# Shaping a nanobody against an SMI1/KNR4 protein

The target is an SMI1/KNR4 family protein from Neisseriaceae, or possibly one domain of it. Its site spans helices, loops and a little strand, mixing tyrosines and aliphatic side chains with many acidic groups.

Target sequence: MDLIERIRRFFAENEIGETAGTPDTPQDVADIGQMLNLRPNPLYQKIISEFGPCYLGLELYARHRPDDGVIIQTQWFRQAAQDAGLSGYEHFLAIADNGSGDKILLGADSNELFLFAHDSGEILPLAQEYGCAGTLDGLIGEYLEEEENRNGKEDKDAQAV

Starting nanobody: QVQLQESGGGLVQAGGSLRLSCAASGRTSDIKSMGWFRQAPGKEREFVAAVLRKGGSTYNADSVKGRFTISRDNAKNTVSLQMNSLKPEDTAVYYCAASRFRFLREKHWNYWGQGTQVTVSS

Folding the sequences together gives this model.
Amino acid sequence: MDLIERIRRFFAENEIGETAGTPDTPQDVADIGQMLNLRPNPLYQKIISEFGPCYLGLELYARHRPDDGVIIQTQWFRQAAQDAGLSGYEHFLAIADNGSGDKILLGADSNELFLFAHDSGEILPLAQEYGCAGTLDGLIGEYLEEEENRNGKEDKDAQAV
Amino acid sequence: QVQLQESGGGLVQAGGSLRLSCAASGRTSDIKSMGWFRQAPGKEREFVAAVLRKGGSTYNADSVKGRFTISRDNAKNTVSLQMNSLKPEDTAVYYCAASRFRFLREKHWNYWGQGTQVTVSS
Repeated sequence: MDLIERIRRFFAENEIGETAGTPDTPQDVADIGQMLNLRPNPLYQKIISEFGPCYLGLELYARHRPDDGVIIQTQWFRQAAQDAGLSGYEHFLAIADNGSGDKILLGADSNELFLFAHDSGEILPLAQEYGCAGTLDGLIGEYLEEEENRNGKEDKDAQAV
Repeated sequence: QVQLQESGGGLVQAGGSLRLSCAASGRTSDIKSMGWFRQAPGKEREFVAAVLRKGGSTYNADSVKGRFTISRDNAKNTVSLQMNSLKPEDTAVYYCAASRFRFLREKHWNYWGQGTQVTVSS
């Protein structure tokens, strides 16, 4: 099953809890690349175009939400990376965070995820830091698998009552 | 199916130290993160620190960085918060929390303890 179709089915079947947000418009998506002067990752573009800001193992920034959206968050990342003396970071979008100020980064040419550790000023592979699948599609796949298994168990428990 | 029990709260003078502990019981195999939040009177609950079950990475809120250290004991399914250089502003009810997820804002923490009071006197 195609990953986008898996996500679509998951959100359609999830009556309580995590749901899709309002889809970004084509102009919203175009603004990201234009205003940041980069190519957004193709999978990320598909996700925000259909599902907007949403939780899929990480809480994804879309054009305007949450926290003023991916453009603002990427601009904050770029300032922090510059202050840390880094180079070669301009191709990354900051598509999420870890709730403690670190940014989760994604470039266009692969689905590999990186962590900007704001305290040390380092960019590190996400899998190395978090012991998870190290790609956007892999992390989403892990999340969907775990949630589908949980929902199946909860349905059995509810039917037993 | 996960129960969390905090301990170690109390009264301490400014500049002092305190160690909180949290024991998880029940279906703990699904837990990927454990952490601490706190709530001062009249304020919203705020993130303090978290630790991942796999990999061992830890994260602290900026307001407690360098003063608080979170750690875990996987064998006992416990997490601890060592709080040093305490300030009156650290006075709050501290809540242990656990999550099935790795990267979370407060809304995605699935299980919560009842809280333990920490009071820092001047």

All structures are computed, and each effect on binding is a model's judgment of the interface, not a measurement. Numbering is sequential along each chain and follows no antibody scheme. Replacements are always in the binder, and each variant is compared with the reference, the best design so far.

## 1. Phe103 to Pro

Phe103, in CDR3, nestles among target Leu58, Asn98, Ile104, Leu126, Tyr130 and Leu139. With proline, predicted binding is weaker, and the starting design remains the reference. No reliable pose emerges; proline probably cannot fill this largely hydrophobic pocket and may distort the loop.

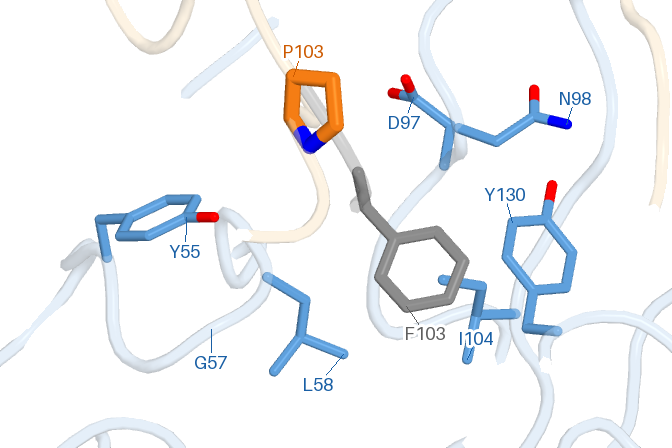
Phe103 (gray) to Pro (orange), overlaid on the earlier pose, with target residues including Leu58, Ile104 and Tyr130 in blue. Only one of the repeated predictions is pictured each time, with dashes for its possible hydrogen bonds; only those that persist from model to model count as bonds in the text.

## 2. Leu104 to Phe, Lys107 to Arg

In CDR3, Leu104 grazes target Tyr55, Asn98 and Gly99, while Lys107 forms a salt bridge with target Glu59. Predicted binding is much stronger, and this variant becomes the reference. Arg107 bridges both Glu18 and Glu59 of the target, whereas Phe104 makes only light contact. Arginine's broad charged group may suit the paired acids, but neither replacement is tested alone.

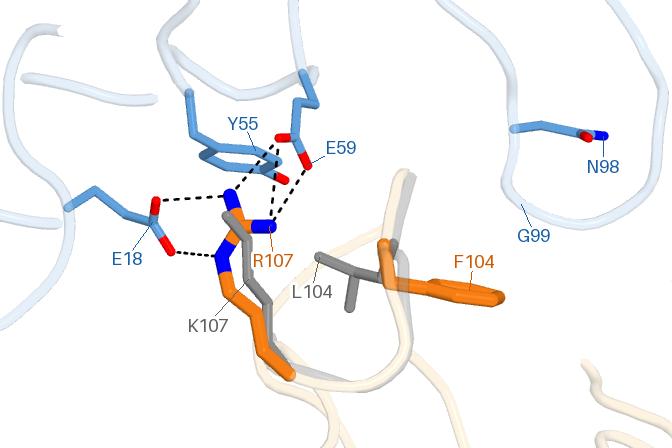
Lys107 to Arg and Leu104 to Phe, with target Glu18, Glu59 and Asn98.

## 3. Gly55 to His, His108 to Lys

Gly55, in CDR2, brushes target Glu129; His108, in CDR3, hydrogen-bonds to target Glu18 and rests on target Tyr55. The pair is expected to reduce affinity and is dropped. His55 reaches target Tyr130 and Gly131, and Lys108 forms a salt bridge with target Glu18. These contacts look favorable and do not explain the result.

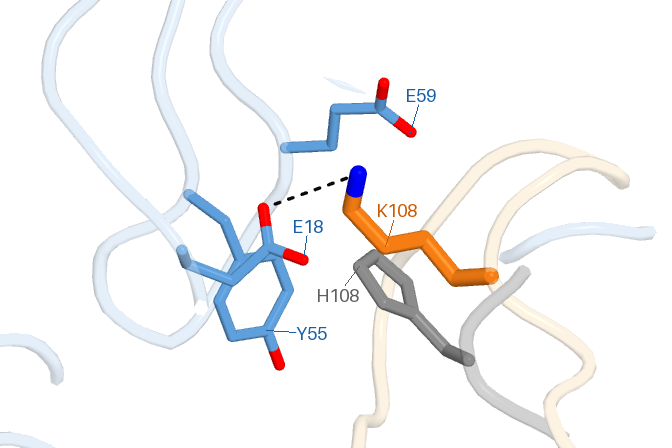
His108 to Lys, with target Glu18, Tyr55 and Glu59.

## 4. Phe101 to Ile

Phe101, in CDR3, lies against target Tyr55 and Tyr143. Isoleucine makes predicted binding much weaker, so phenylalanine stays. The variant cannot be placed with confidence. A branched side chain is probably a poor substitute for a flat ring here, despite being hydrophobic.

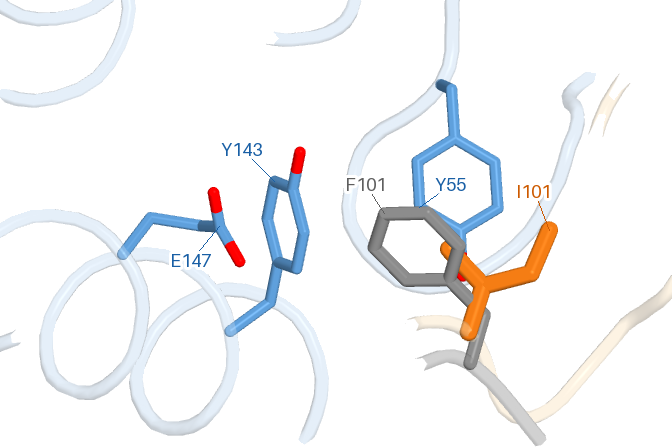
Phe101 to Ile, with target Tyr55, Tyr143 and Glu147.

## 5. Gly55 to His, Phe101 to Tyr, Phe103 to Leu

Gly55 scarcely meets the target, Phe101 touches target Tyr55 and Tyr143, and Phe103 fills its pocket. This combination is expected to reduce affinity sharply and is set aside. Without a dependable pose, the cause is uncertain: an added hydroxyl at 101 or a missing ring at 103 could contribute.

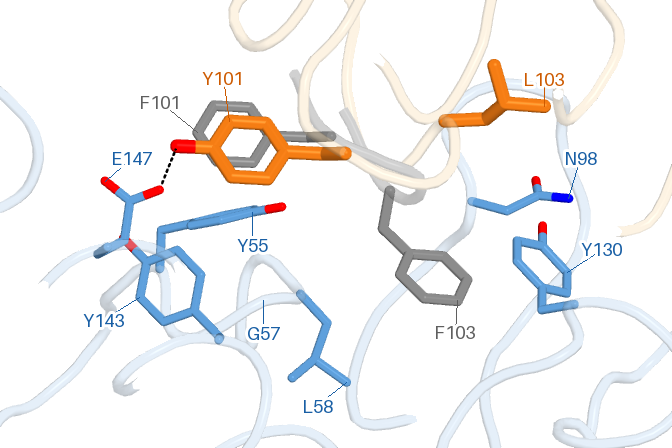
Phe103 to Leu and Phe101 to Tyr, with target Tyr55, Leu58 and Tyr143.

## 6. Arg102 to Phe, Phe103 to Leu

Arg102, in CDR3 beside the pocket-filling Phe103, contacts target Tyr130 and Cys132. Predicted binding is weaker, and the reference stands. Phe102 keeps both neighbors, but Leu103 touches only target Tyr55 and Asn98. Withdrawal from the hydrophobic pocket is a plausible cause, though the replacements are not separated.

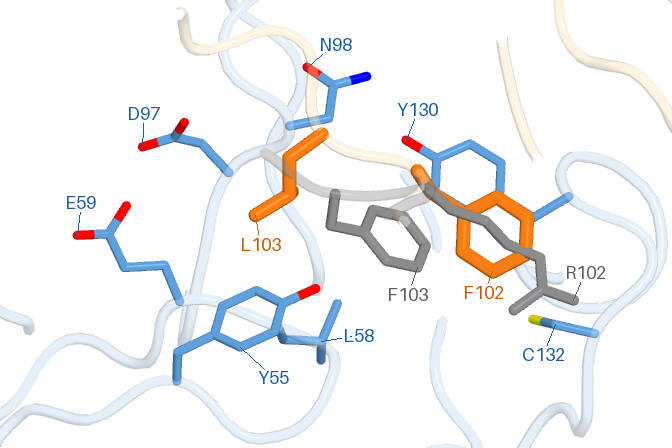
Phe103 to Leu and Arg102 to Phe, with target Asn98, Tyr130 and Cys132.

## 7. His108 to Asp

His108 hydrogen-bonds to target Glu18 and leans on target Tyr55. Aspartate is expected to enhance affinity and enters the reference. Asp108 stays against that tyrosine and now hydrogen-bonds to it. Elsewhere, binder framework residues Phe47, Asp62 and Lys65 gain contacts while binder Tyr59 loses some. The new bond or this resettling may outweigh adding an acid to an acidic neighborhood.

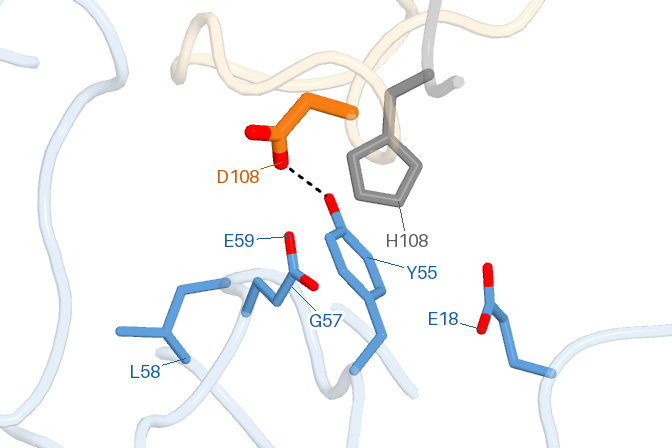
His108 to Asp, with target Glu18, Tyr55 and Glu59.

## 8. Phe101 to Met, Asp108 to Tyr

Phe101 touches target Tyr55 and Tyr143, and Asp108 hydrogen-bonds to the former. Predicted binding is far weaker; neither replacement is kept. Met101 retains both neighbors, while Tyr108 bonds to target Glu59 instead, and binder Arg100 loses its salt bridge to target Glu147. Losing the ring at 101 or adding bulk at 108 may upset the fit.

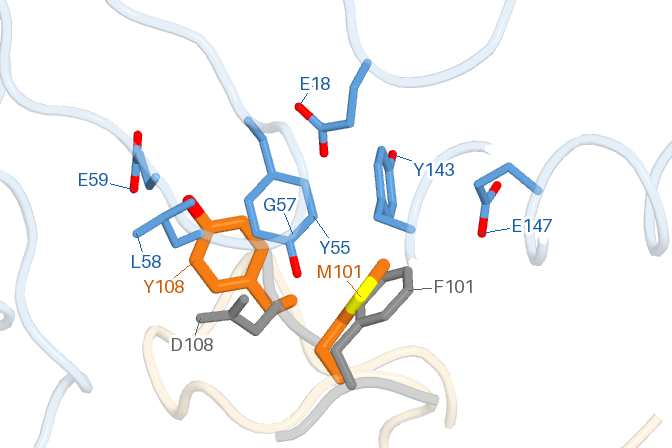
Asp108 to Tyr and Phe101 to Met, with target Tyr55, Glu59 and Tyr143.

## 9. Phe104 to Glu

In the current reference, Phe104 covers target Asn98, Gly99 and Tyr130, with a backbone hydrogen bond to that asparagine. Glutamate is expected to reduce affinity greatly and is discarded. No trustworthy pose results. The likely costs are lost ring packing and a negative charge near target Asp97.

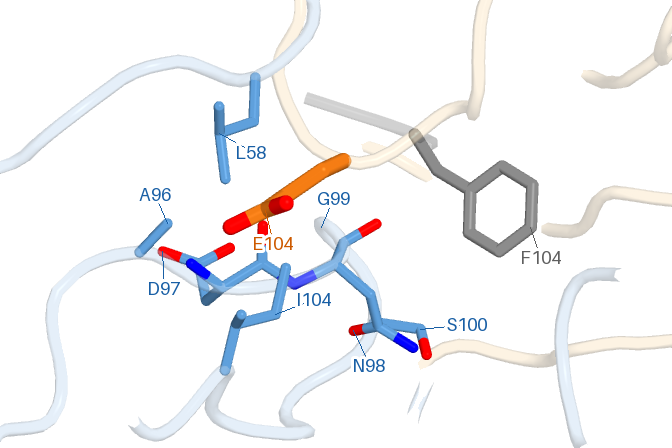
Phe104 to Glu, overlaid on the earlier pose, with target Asp97, Asn98 and Gly99.

## 10. Gly55 to Val, Ser57 to Asn, Arg102 to Tyr

Gly55 and Ser57 of CDR2 make no lasting contact; Arg102 lies on target Tyr130 and Cys132 and pairs with target Glu142. Predicted binding is much stronger, and all three replacements join the reference.

Val55 meets target Tyr130, and Asn57 hydrogen-bonds to the backbone of target Glu129. Tyr102 keeps arginine's packing partners, adds target Leu139 and hydrogen-bonds to target Glu142. Binder Phe101 also gains contacts. Tighter packing probably helps, although no single replacement can take the credit.

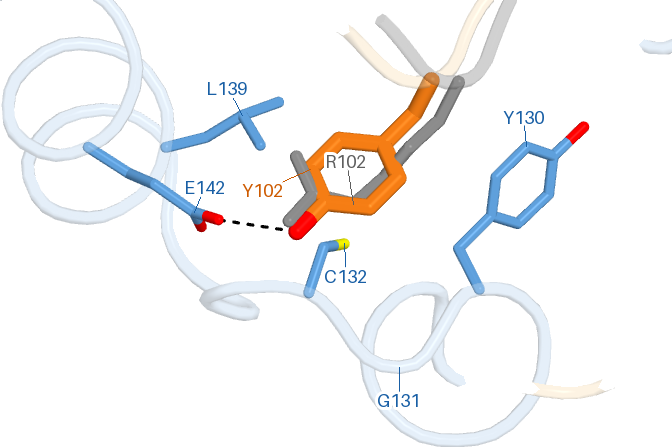
Arg102 to Tyr, with target Tyr130, Cys132, Leu139 and Glu142.

## 11. Phe101 to Asn, Phe103 to Tyr

Phe101 now sits against target Gly57, Leu139, Glu142 and Tyr143, while Phe103 occupies its pocket. A large loss of affinity is predicted, so both phenylalanines remain. Asn101 trades packing for hydrogen bonds to target Tyr55 and Gly57, and Tyr103 loses target Leu126 and Leu139. Polar groups seem to compensate poorly for nonpolar contact here.

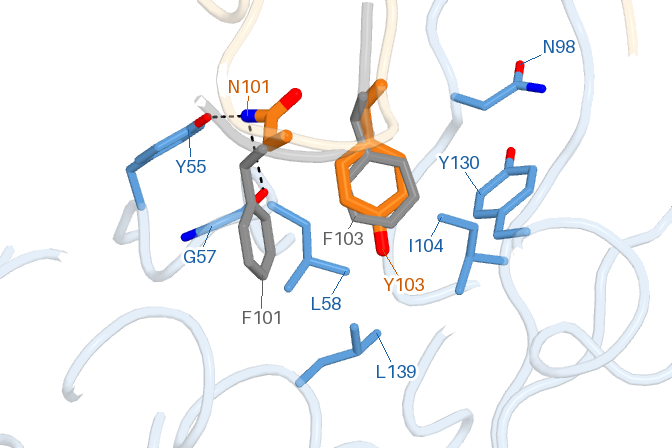
Phe103 to Tyr and Phe101 to Asn, with target Tyr55, Gly57 and Leu139.

## 12. Phe101 to Glu, Phe103 to Gly

Both original rings contact target Gly57 and Leu139, among other residues. Predicted binding is much weaker, leaving the reference unchanged. The binder finds no convincing placement. Glycine presumably empties the pocket, while glutamate would bring a like charge near target Glu142.

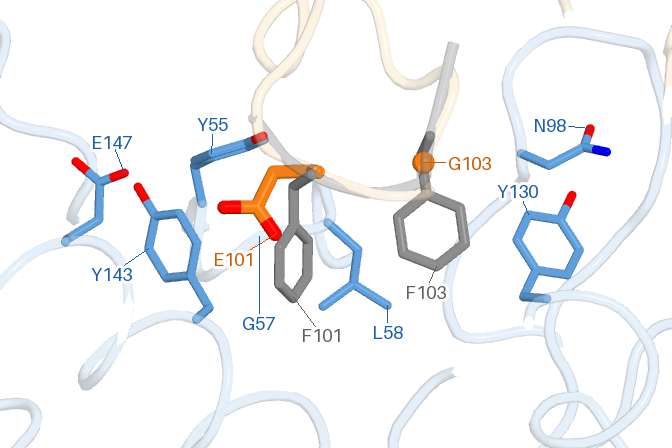
Phe103 to Gly and Phe101 to Glu, overlaid on the earlier pose, with target Leu58, Tyr130 and Tyr143.

## 13. Leu52 to Val, Tyr59 to Gln, Phe101 to Trp

Leu52 and Tyr59, in CDR2, both touch target Tyr130; Phe101 lies between target Gly57 and the helix bearing Tyr143. Together the replacements are expected to reduce affinity substantially and are not retained.

Val52 keeps its contact, Gln59 shifts to target Ser100, and Trp101 preserves phenylalanine's neighbors. However, binder Arg100 loses its salt bridge and binder Tyr102 leaves target Leu139. The larger ring may displace CDR3, or thinner packing around target Tyr130 may matter.

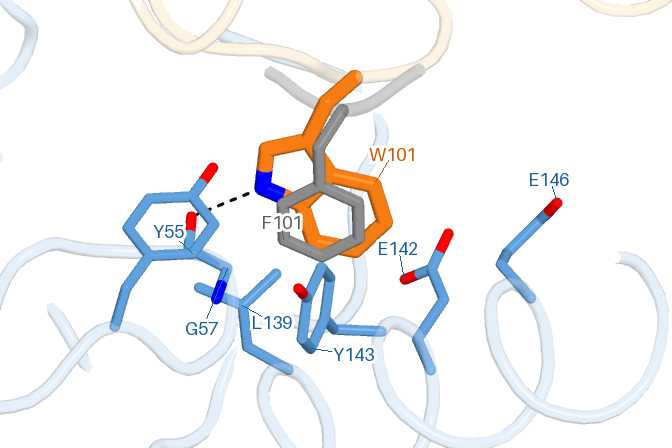
Phe101 to Trp, with target Gly57, Leu139, Glu142 and Tyr143.

## 14. Tyr102 to Asn, Phe104 to Tyr

Tyr102 spans target Tyr130, Cys132, Leu139 and Glu142; Phe104 covers target Asn98, Gly99 and Tyr130. Predicted binding is far weaker, and the reference holds. Asn102 keeps only target Tyr130, and Tyr104 only target Asn98, without the backbone bond. Binder Phe101 also loses packing, suggesting that these neighboring rings support one another.

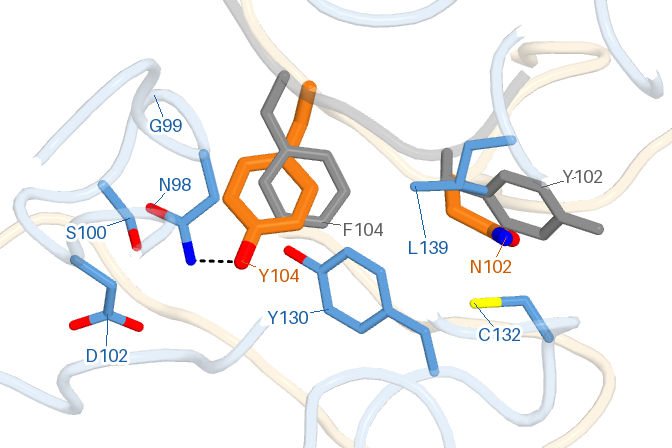
Phe104 to Tyr and Tyr102 to Asn, with target Asn98, Tyr130 and Leu139.

## 15. Asp30 to Gln, Val55 to Ser, Phe101 to Asp

Asp30, in CDR1, skims target Arg150, Val55 touches target Tyr130, and Phe101 rests against the target helix. This set is expected to reduce affinity markedly and is abandoned. Gln30 has no stable partner, while Ser55 keeps valine's contact. Asp101 hydrogen-bonds to target Tyr55 but lies near target Glu146, so repulsion and lost ring packing are likely contributors.

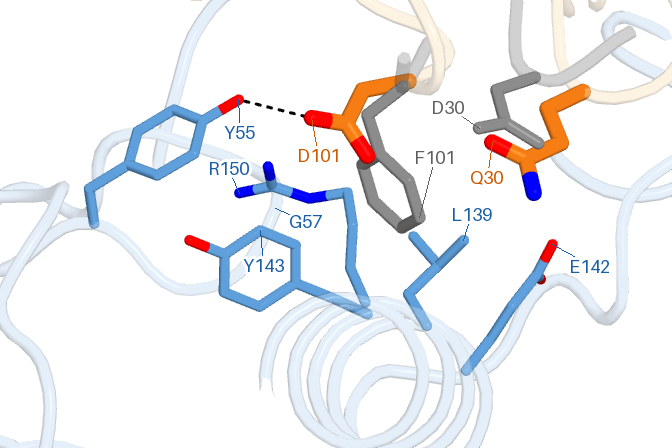
Phe101 to Asp and Asp30 to Gln, with target Tyr55, Tyr143 and Arg150.

## 16. Phe101 to Ile, Arg107 to Tyr

Phe101 contacts target Gly57, Leu139, Glu142 and Tyr143; Arg107 lies on target Tyr55 and pairs with target Glu59. Predicted binding is weaker, and neither replacement carries forward. Ile101 reaches only target Gly57 and Tyr143, while Tyr107 keeps the packing but cannot form the salt bridge. Either loss could account for the decline.

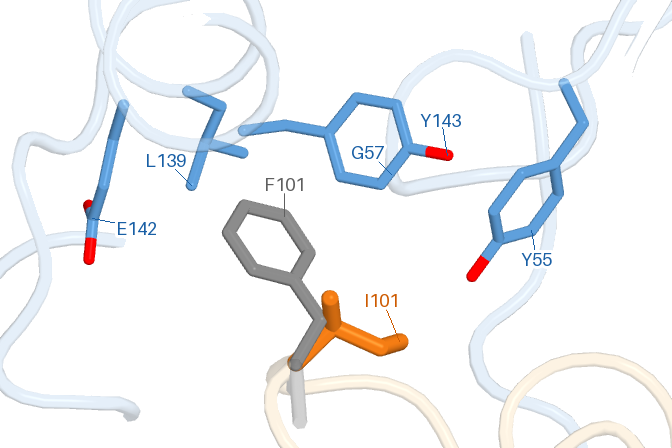
Phe101 to Ile, with target Gly57, Leu139 and Tyr143.

## What this target wants from a binder

The best design is variant 10, with much stronger predicted binding than the start and a confidently modelled interface. It carries Gly55 to Val, Ser57 to Asn, Arg102 to Tyr, Leu104 to Phe, Lys107 to Arg and His108 to Asp.

Final sequence: QVQLQESGGGLVQAGGSLRLSCAASGRTSDIKSMGWFRQAPGKEREFVAAVLRKVGNTYNADSVKGRFTISRDNAKNTVSLQMNSLKPEDTAVYYCAASRFYFFRERDWNYWGQGTQVTVSS

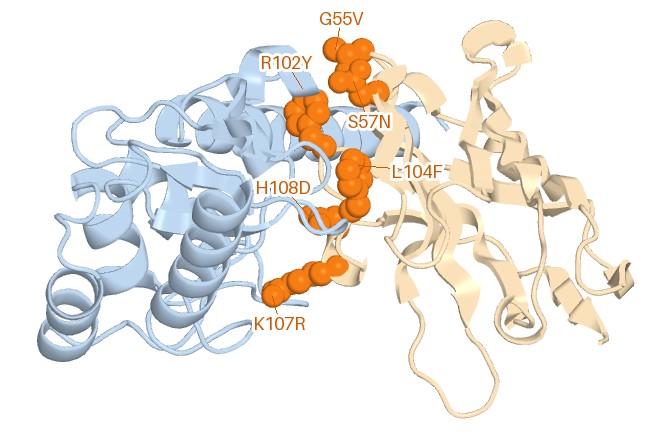
The final complex, with the target pale blue, the binder pale orange and side chains that differ from the start as orange spheres.

The predictions favor an aromatic run in the binder's CDR3: Phe101 against target Leu139 and Tyr143, Tyr102 bonding to target Glu142, Phe103 in the hydrophobic pocket, and Phe104 over target Asn98 and Gly99. Beside it, binder Arg105 and Arg107 meet the acidic patch around target Glu59. Position 108 favors aspartate, a short hydrogen-bond acceptor facing target Tyr55. In CDR2, Leu52, Val55 and Tyr59 surround target Tyr130 with nonpolar surface, while Asn57 bonds to the target backbone.

The clearest things to avoid, each tested alone, are isoleucine at 101, proline at 103 and glutamate at 104. More broadly, every variant that replaces Phe101 or Phe103 has weaker predicted binding, even with another aromatic residue, although most also carry other replacements. In these models, new hydrogen bonds do not make up for disturbing the aromatic core.